# Reading an antibody interface on an NTF2-family protein

## The target and its site

The target is a nuclear transport factor 2 family protein from the bacterium Glutamicibacter, and the sequence below may be only one domain of it. Proteins of this family share a small, compact fold of helices packed against a curved sheet. The binder is an antibody Fv, a VH and a VL domain. Every structure here is a model, and every verdict on binding comes from a computed interface score, not from an experiment.

Target sequence: MQVDIPGNCGNAPRHQIIIGIIEALHAKDLQALHERCAEDVRWEIAGSGKITGFEAIAQWAKSGTPTDSLKFSSVLTHGKEGSVDGICTDDSGASTHFSHVFQFASAGKNAKLKAVRSYFIPAAS

Starting design, VH and VL: VH: QVQLTESGPGLVAPSQSLSITCTVSGFSLTSYQVHWVRQPPGKGLEWLVVIWYNGGTYYNSALKSRLSISKDNSKSQVFLKMNSLQTDDTAMYYCARLDGSGYWGQGTTLTVSS VL: DIELTQSPATLSVTPGDSVSLSCRASQSNKGAVHWYQQKSHESPRLLIKYGKTLQSGIPSRFSGSGSGTDFTLSINSVETEDFGMYFCQQEGKNPDTFGGGTKLEIK

Structure prediction before any mutation:
């Protein structure tokens, strides 16, 4: 999986954390996801539904198509919140625009992820 | 709390078919996967099949021609069927969540004997 | 399929000894490895999840480490209730697979 990150995003610890969560999601890296997530983490997928608990989120991550490339456009953090957007391409060549909004348990760098709200928009073929 | 409970026939003759039911409580089959695993006496664990939250399935390739899994979400039940039983199918049969949650049933013994 | 190779097959120790049990995967599963203890006539009991996270209610003398292909379960100062079978399991790639087990027995 190829990953492209904007050149000015590498310095803030929380930027690296939220990028890493999305990388782990697409790489199906369950150990990396588990390290960052609270056991009762909630993941809302706009227009689709809500997934509650780490084990259910891990199952959702495993069920996705393989990702060939992951390109981040914006990476933003403030307090206990953060967001990213970008575009991903699967192994069939289909692309999806994404946006994720993150909520952590606290503003501390070791805080666990409590909630995510995600938006996925298929790119026109 | 979370529980899984297997029920099955116990003793079955060779060439017959097996039907085992896993009844779950404390979680929804629309949110979590359930696996079947067997353990012959004195031996290790053999993974058999999974049914995912969305109804998708994956089978042990060596046993796929003889296995069938289904579920009834509203009854909180998962069903395992196995055809053409032989004596080496004698084992403890478990239903379990293998997703790092640690929930296993107590198991049900199947003996295949004349 | 990912093959899990556990070693040693049998480990004979005296209570109070510290031990390490190995689980090696034939290919990387991104650390989606779980460790179970199984005593005679019981269902497997989860000890360690995702290679390193101690399950709630498990004594702190148990620990897990590793990632990629090499995973280790460690027991610091083995107690008499720790004797039994130990299995690793992976869920990182279908089908899920189990290691062949390590028997921990009294010397």
């Amino acid at each position: 999986m190829q990953v492209d990150i904007p050149g000015n995003c590498g310095n803030a610890p929380r930027h690296q954390i939220i990028i890493g969560i999305i990388e782990a999601l697409h790489a199906k890296d369950l150990q990396a996801l588990h390290e960052r997530c609270a056991e009762d983490v909630r993941w809302e997928i706009a227009g689709s539904g809500k997934i509650t608990g780490f084990e259910a989120i891990a199952q959702w991550a495993k069920s996705g198509t393989p990702t060939d490339s992951l390109k981040f456009s914006s990476v933003l953090t403030h307090g206990k919140e953060g967001s990213v957007d970008g575009i991903c391409t699967d192994d069939s060549g289909a692309s999806t625009h994404f946006s994720h909004v993150f909520q952590f348990a606290s503003a501390g760098k070791n805080a666990k992820l409590k909630a995510v709200r995600s938006y996925f928009i298929p790119a026109a073929s | 709390q979370v529980q899984l409970t297997e029920s099955g026939p116990g003793l079955v003759a060779p060439s017959q078919s097996l039907s085992i039911t896993c009844t779950v409580s404390g979680f929804s089959l629309t949110s979590y996967q359930v696996h079947w695993v067997r353990q012959p006496p004195g031996k290790g664990l053999e993974w058999l099949v999974v049914i995912w939250y969305n109804g998708g399935t994956y089978y042990n390739s060596a046993l796929k021609s003889r296995l069938s899994i289904s579920k009834d979400n509203s009854k909180s039940q998962v069903f395992l069927k196995m055809n053409s039983l032989q004596t080496d199918d004698t084992a403890m049969y478990y239903c379990a969540r293998l997703d790092g949650s640690g929930y296993w049933g107590q198991g049900t013994t199947l003996t295949v004997s004349s | 399929d990912i093959e899990l190779t556990q070693s040693p097959a049998t480990l004979s120790v005296t209570p109070g000894d510290s031990v390490s049990l190995s689980c090696r995967a034939s290919q990387s599963n991104k650390g989606a490895v779980h460790w179970y203890q199984q005593k005679s006539h019981e269902s497997p009991r989860l000890l360690i999840k995702y290679g390193k996270t101690l399950q709630s209610g498990i004594p702190s003398r148990f620990s897990g480490s590793g990632s990629g292909t090499d995973f280790t379960l460690s027991i610091n100062s083995v107690e008499t209730e720790d004797f039994g079978m130990y299995f690793c399991q992976q869920e990182g790639k279908n089908p899920d697979t189990f290691g062949g087990g390590t028997k921990l027995e009294i010397k």

Residues are numbered sequentially along each chain shown, so antibody numbers do not follow a standard scheme.

The site lies mostly on helices and mixes several kinds of surface. Target L30, F54, A56 and A58 are nonpolar; Q31 and Q59 offer hydrogen bonds; E35, E39 and E55 are negative, and K62 is positive. In the starting model, VL covers L30, Q31 and H34 and reaches K62, while VH sits over E55, A56 and Q59.

## The VL centre: L1, L2 and L3

The first variant carries VL K30H + Y50M. K30, in L1, lies against target D29 and shares a backbone-to-backbone hydrogen bond with Q31. Y50, in L2, rests its ring on L30, H34 and F54, and its backbone hydrogen-bonds to Q31. The variant is predicted to bind far worse, so the starting design remains the best design so far. The model gives no placement it can trust, so there are no new contacts to read. Methionine is nonpolar but lacks an aromatic ring, which may matter at 50; with K30 changed as well, the blame cannot be assigned.

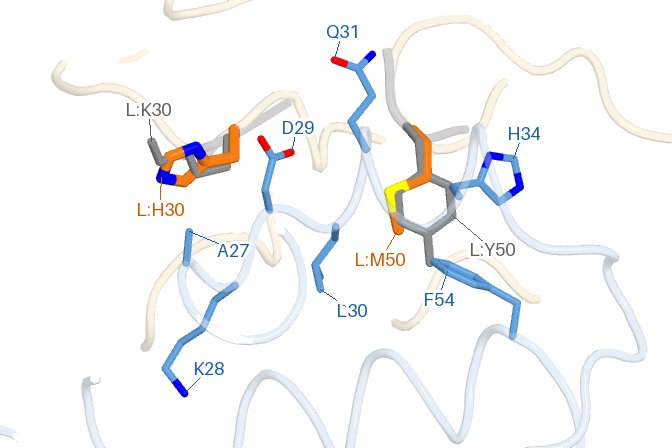
Close-up of VL Y50M and K30H near target L30, Q31, H34 and F54, with the old side chains in gray, the new ones in orange and the target's residues in blue. Here and below, any dashes link polar atoms that lie close in one sampled model; the text goes by what most predictions agree on, which may be fewer bonds.

The next variant pairs VL Y50D with E91G. Y50 has the contacts just described. E91, in L3, touches L30 and holds K62 twice, through a salt bridge and a backbone hydrogen bond. Computed binding goes down by a large margin, and the best design so far is unchanged. Again the modelled pose is unreliable. Aspartate would put a charge where a ring met nonpolar L30 and F54, and glycine cannot form the salt bridge to K62. Either loss could contribute, and this pair does not separate them.

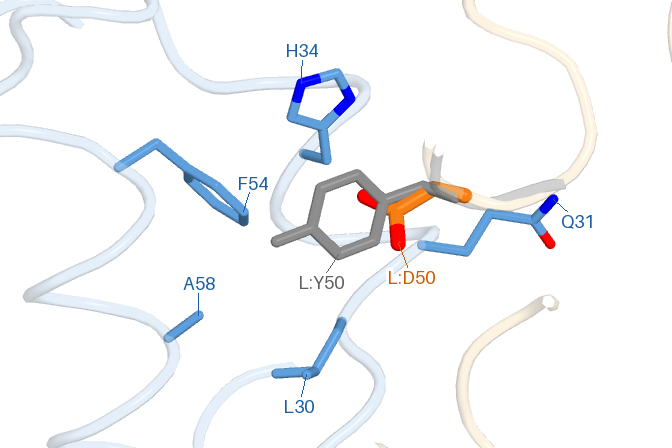
Close-up of VL Y50D, laid onto the earlier design's pose, near target L30, Q31, H34, F54 and A58.

## The H3 tip, with L2 across the interface

VH G100L changes a glycine in H3 that only grazes target E55. The modelled interface deteriorates, and the mutation is not kept. No dependable pose comes with it. A plausible inference is that leucine's bulk is hard to fit where glycine had almost no side chain.

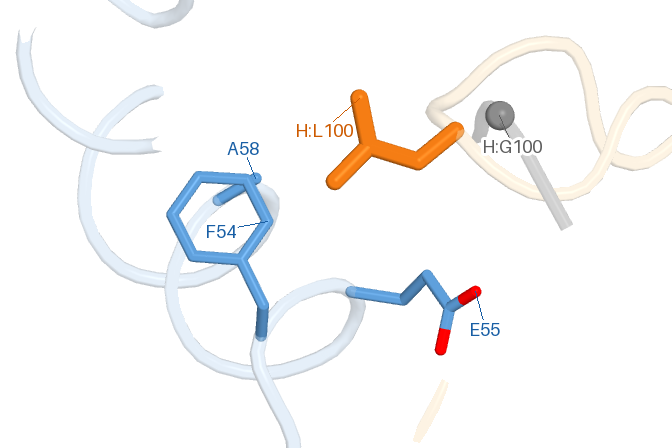
Close-up of VH G100L near target F54, E55 and A58.

The next variant combines VH D99T with VL G51N. D99, in H3, sits against target E55, and G51, in L2, makes slight contact with Q31. This variant is predicted to bind better and becomes the best design so far. T99 now touches E55 and Q59 only lightly, while N51 lies against Q31 and hydrogen-bonds to it. Elsewhere, VH R97 gains a salt bridge with E55, W52 meets S63 and Y53 meets W60. VL gives up some contacts: A32 leaves L30, and the backbones of Y50 and G66 lose their hydrogen bonds to Q31. Removing a negative charge beside negative E55 probably helps, though G51N may deserve part of the credit.

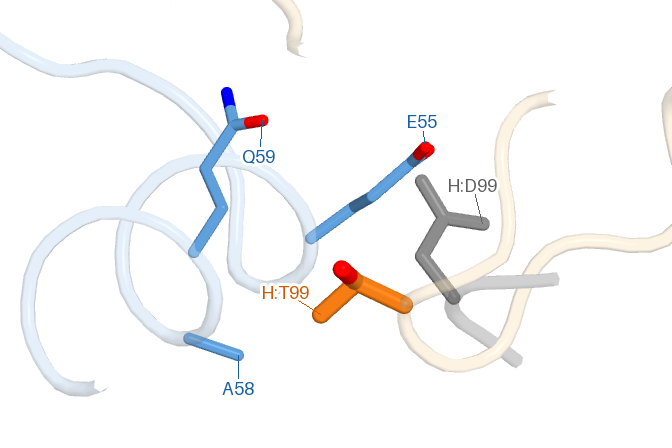
Close-up of VH D99T near target E55, A58 and Q59.

VH T99S + VL K52E comes next. T99 makes only light contact with E55 and Q59, whereas K52, in L2, forms a salt bridge with target E35. Computed binding stays about the same, and the pair is not carried forward. S99 packs against Q59 and hydrogen-bonds to it, and VH Q33 gains a hydrogen bond to E55. E52 loses the salt bridge and merely brushes Q31. The new polar contacts may offset the lost one, but the two mutations were not tried apart.

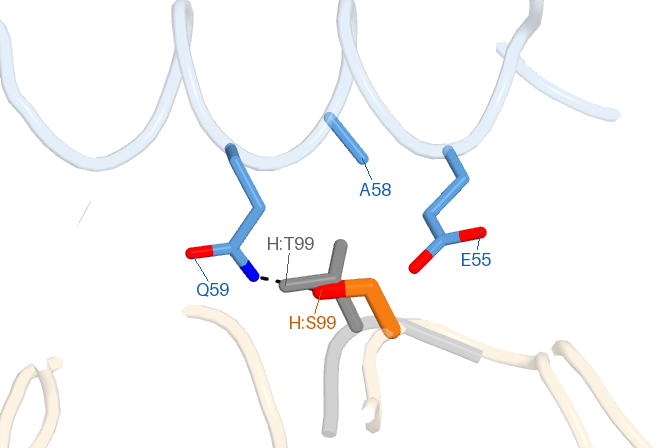
Close-up of VH T99S near target E55, A58 and Q59.

The same H3 position changes again in VH T99H + VL Y50T. T99 still has its light contacts, and Y50 still covers L30, H34 and F54. The variant is predicted to bind far worse, leaving the best design so far in place. The model finds no convincing arrangement for either residue. Threonine is much smaller than tyrosine and has no ring to cover the nonpolar patch, a likely handicap, but the effect of H99 remains unknown.

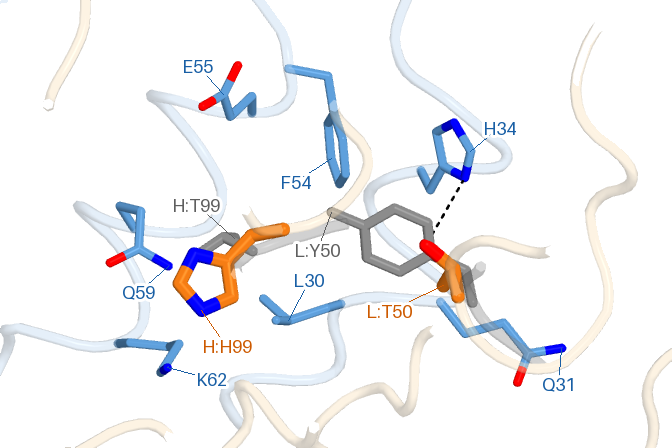
Close-up of VL Y50T and VH T99H near target L30, Q31, H34, F54, E55, Q59 and K62.

## H1, and back to the VL centre

VH Y32F acts alone in H1, where Y32 lies against target E55 and A56. The modelled interface improves, and F32 is carried forward in the new best design so far. F32 keeps its contact with E55 but not A56, and T99 now packs on E55 too. Some contacts disappear: Y53 with W60, the K30 backbone hydrogen bond with L30, and the N51 hydrogen bond to Q31. The mutation removes only a hydroxyl, which had no hydrogen bond to the target in the model, so its loss may cost little. The contact changes do not fully explain the gain.

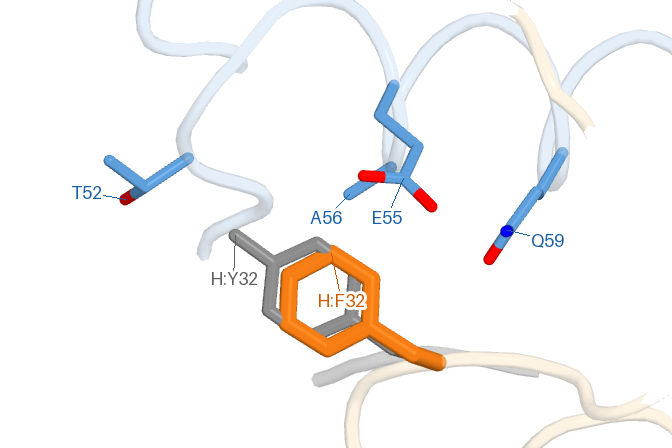
Close-up of VH Y32F near target T52, E55, A56 and Q59.

VL Y50W swaps one aromatic residue for a larger one. Y50 now touches Q31 as well as L30, H34 and F54. This single mutation is predicted to bind worse and is dropped. W50 still covers L30, H34 and F54, but not Q31. There are even gains: VH W52 hydrogen-bonds to Q59, Y53 returns to W60, and the side chain of VL N94 hydrogen-bonds to the backbone of K62. Against these, the VH Q33 backbone hydrogen bond to Q59 is lost. The tally does not account for the result; tryptophan's extra size may suit this spot less well.

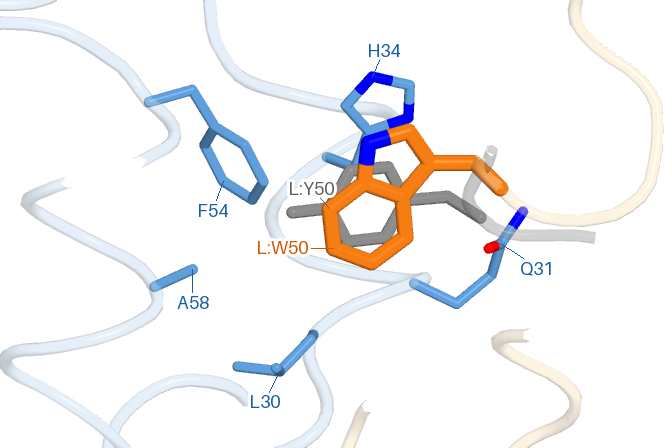
Close-up of VL Y50W near target L30, Q31, H34, F54 and A58.

VH R97F + VL G31R changes H3 and L1 together. R97 forms a salt bridge with target E55, while G31 lightly touches K28, L30 and Q31. Computed binding drops sharply, and the best design so far keeps both original residues. F97 only skims E55, and R31 holds no lasting target contact. N51 regains its hydrogen bond to Q31 and E91 makes one to Q59, but the Q33 backbone loses its own to Q59. Phenylalanine cannot replace arginine's charge opposite E55, a probable cost, though G31R could also do harm.

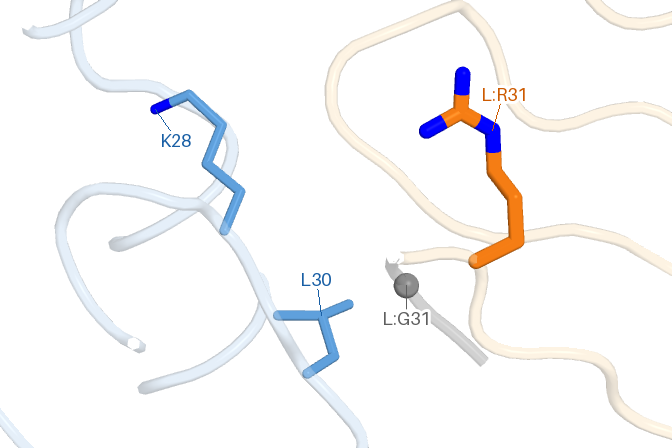
Close-up of VL G31R near target K28 and L30.

## H2 and H3, then the edge of L2

VH W52R + T99L joins H2 to H3. W52 has no lasting target contact, and T99 packs on E55, A58 and Q59. The variant is predicted to bind better, so both mutations enter the best design so far. R52 just reaches S63, and L99 lies against A58 and Q59. The backbone of VH S31 now hydrogen-bonds to Q59, and Y53 packs there as well. On the VL side, E91 loses its salt bridge and packing with K62 and its contact with L30, but its backbone hydrogen-bonds to K62. Leucine's larger nonpolar side chain may suit A58, but the pair leaves W52R's share open.

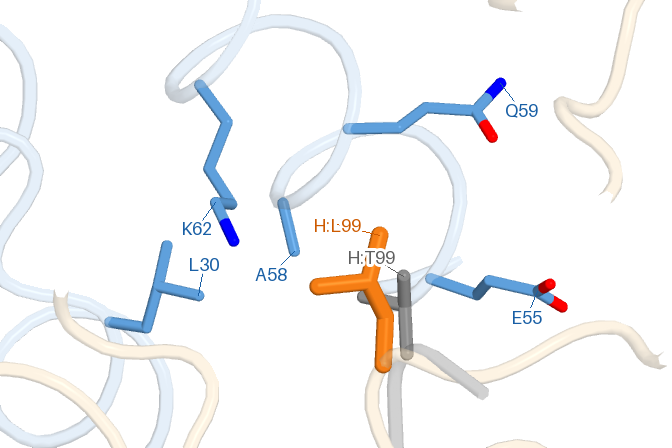
Close-up of VH T99L near target L30, E55, A58, Q59 and K62.

VL K52Y tests the L2 edge by itself. K52 forms the salt bridge with target E35. Computed binding is essentially level, and K52 stays in the best design so far. Y52 has no salt bridge and makes only slight contact with Q31. The likely inference is that this charge pair adds little to the predicted score.

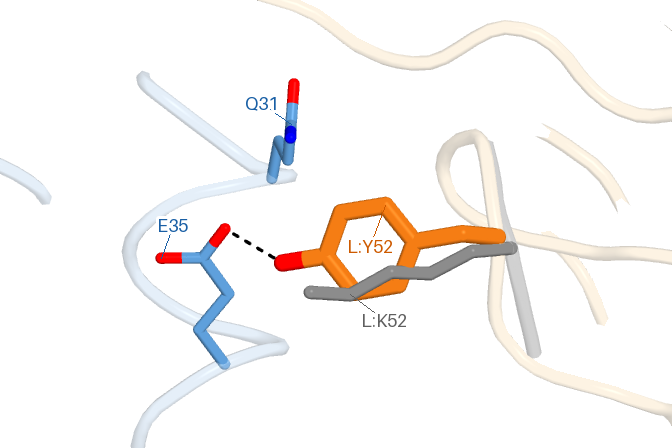
Close-up of VL K52Y near target Q31 and E35.

## L1 and L2, with the H3 tip

VL A32P falls in L1, at a residue with no lasting target contact in the current model. The modelled interface improves, and P32 joins the best design so far. P32 packs on L30, and the Y50 backbone regains its hydrogen bond to Q31. Proline offers more nonpolar surface than alanine, which probably suits L30.

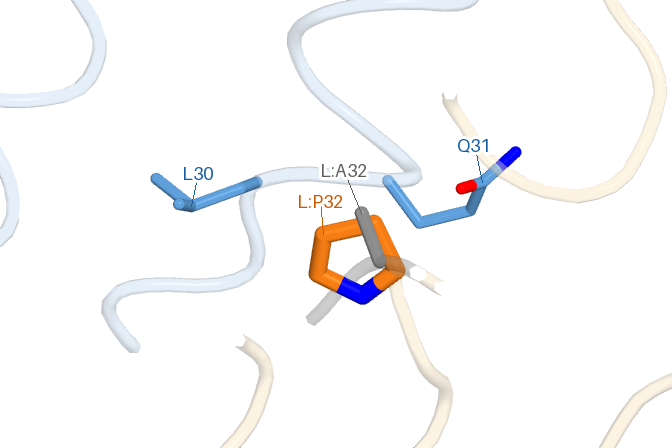
Close-up of VL A32P near target L30 and Q31.

VH S101K + VL T53G pairs H3 with L2. S101 slightly touches target E55, and T53 packs on H34. The combination is predicted to bind far worse and is set aside. No trustworthy pose results. Lysine's positive charge might seem suited to E55, while glycine gives up the side chain that met H34; the contacts cannot say which mutation does the damage.

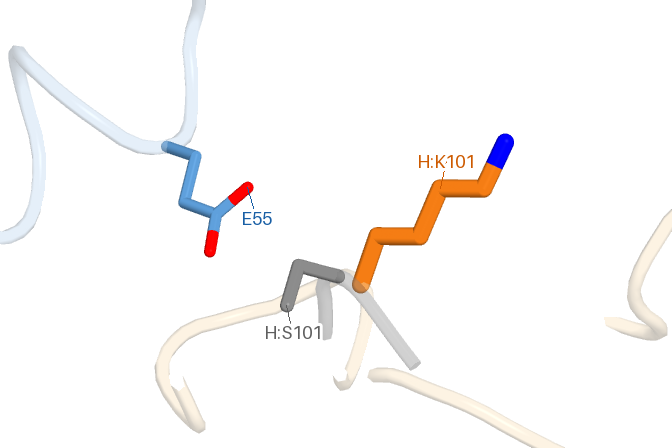
Close-up of VH S101K near target E55.

VL Y50N returns to the centre of L2 without a partner. Y50 packs on L30, Q31, H34 and F54, with its backbone hydrogen-bonded to Q31. Computed binding falls steeply, and Y50 is retained. The binder settles in a different pose, where N50 scarcely meets K62. Asparagine is polar and has no ring, so it probably cannot replace tyrosine's cover over L30 and F54.

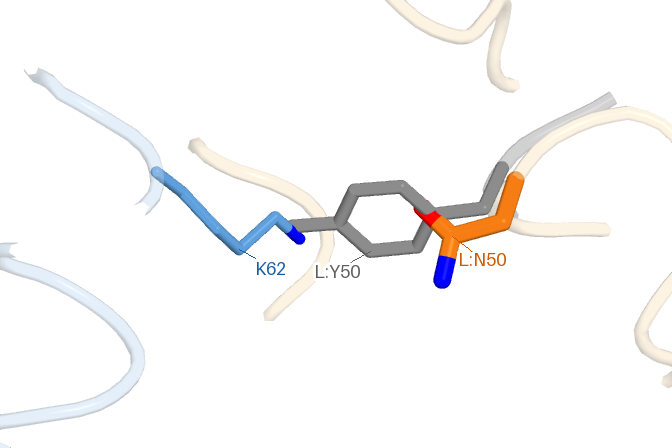
Close-up of VL Y50N near target K62, with the old binder laid onto the new pose.

## H1 and H2, beside the L2 edge

VH S31N + Y53L spans two loops. The backbone of S31 hydrogen-bonds to target Q59; Y53 packs on Q59 and W60 and hydrogen-bonds to S63. The variant is predicted to bind worse, so neither mutation is kept. N31 retains the backbone hydrogen bond, whereas L53 keeps only Q59. Leucine's side chain cannot hydrogen-bond to S63, which makes Y53L the likelier culprit, though the pair does not prove it.

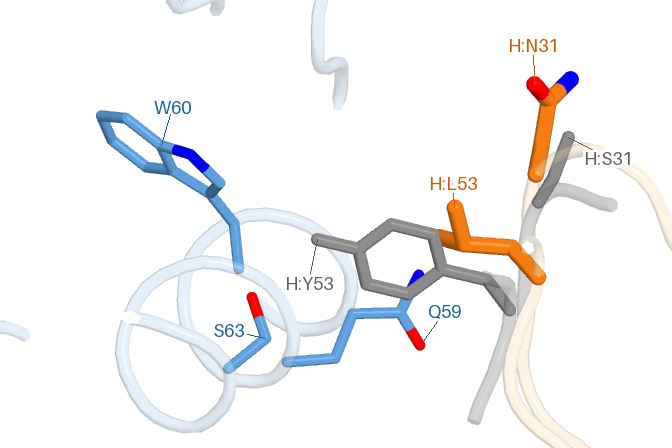
Close-up of VH Y53L and S31N near target Q59, W60 and S63.

VL K52R keeps a positive charge at a position where K52 pairs with target E35. Computed binding is again about unchanged, and the best design so far keeps lysine. R52 makes the same salt bridge. Like charge and like contact fit the flat result.

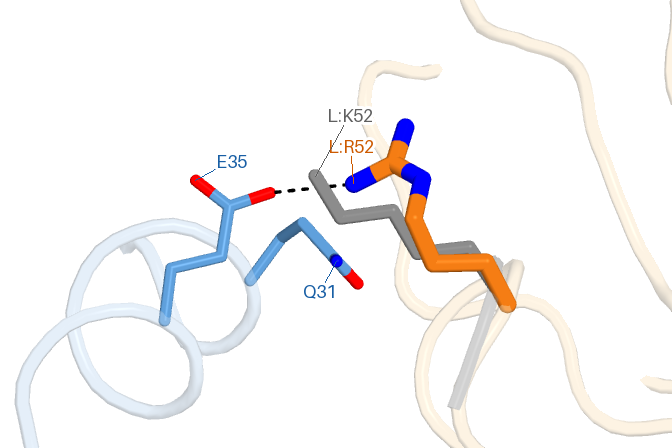
Close-up of VL K52R near target Q31 and E35.

The overall best design therefore carries VH Y32F, W52R and D99L with VL A32P and G51N. It is predicted to bind far better than the starting design, and its modelled interface is confident.

Final design, VH and VL: VH: QVQLTESGPGLVAPSQSLSITCTVSGFSLTSFQVHWVRQPPGKGLEWLVVIRYNGGTYYNSALKSRLSISKDNSKSQVFLKMNSLQTDDTAMYYCARLLGSGYWGQGTTLTVSS VL: DIELTQSPATLSVTPGDSVSLSCRASQSNKGPVHWYQQKSHESPRLLIKYNKTLQSGIPSRFSGSGSGTDFTLSINSVETEDFGMYFCQQEGKNPDTFGGGTKLEIK

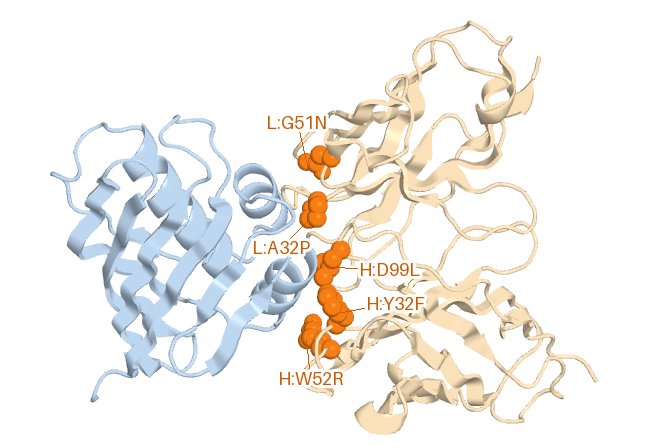
The whole final complex, target in pale blue and binder in pale orange, with the side chains that differ from the start shown as orange spheres.

## What this target wants from a binder

The predictions favor, above all, a tyrosine at VL 50. Its ring covers target L30, H34 and F54, and its backbone can reach Q31. Asparagine alone is far worse and tryptophan alone is worse; methionine, aspartate and threonine all appear in far worse variants, though each had a partner. An aromatic ring of the right size seems to be needed, and small or charged replacements are best avoided. Beside it, a compact nonpolar residue at VL 32 suits L30, with proline favored over alanine.

Over E55, A58 and Q59, the predictions favor phenylalanine at VH 32 and a neutral residue at VH 99. Leucine at 99 is in the final design, but it arrived with W52R, just as the earlier loss of aspartate came with G51N. Keeping R97 opposite E55 is prudent, since its only replacement came in a far worse pair. So is keeping G100 small. Y53, which meets Q59, W60 and S63, also looks worth keeping, with the doubt that its mutation was paired.

Not every visible contact carries weight. At VL 52, lysine, arginine and tyrosine score about alike, and glutamate does too in a paired variant, so the salt bridge with E35 appears optional. VL E91 and T53 remain less certain, because each changed only alongside another residue. The broad lesson is to cover the nonpolar patch with well-fitted rings and compact nonpolar side chains, to keep negative charge away from E55, and to judge a salt bridge by what happens when it is removed.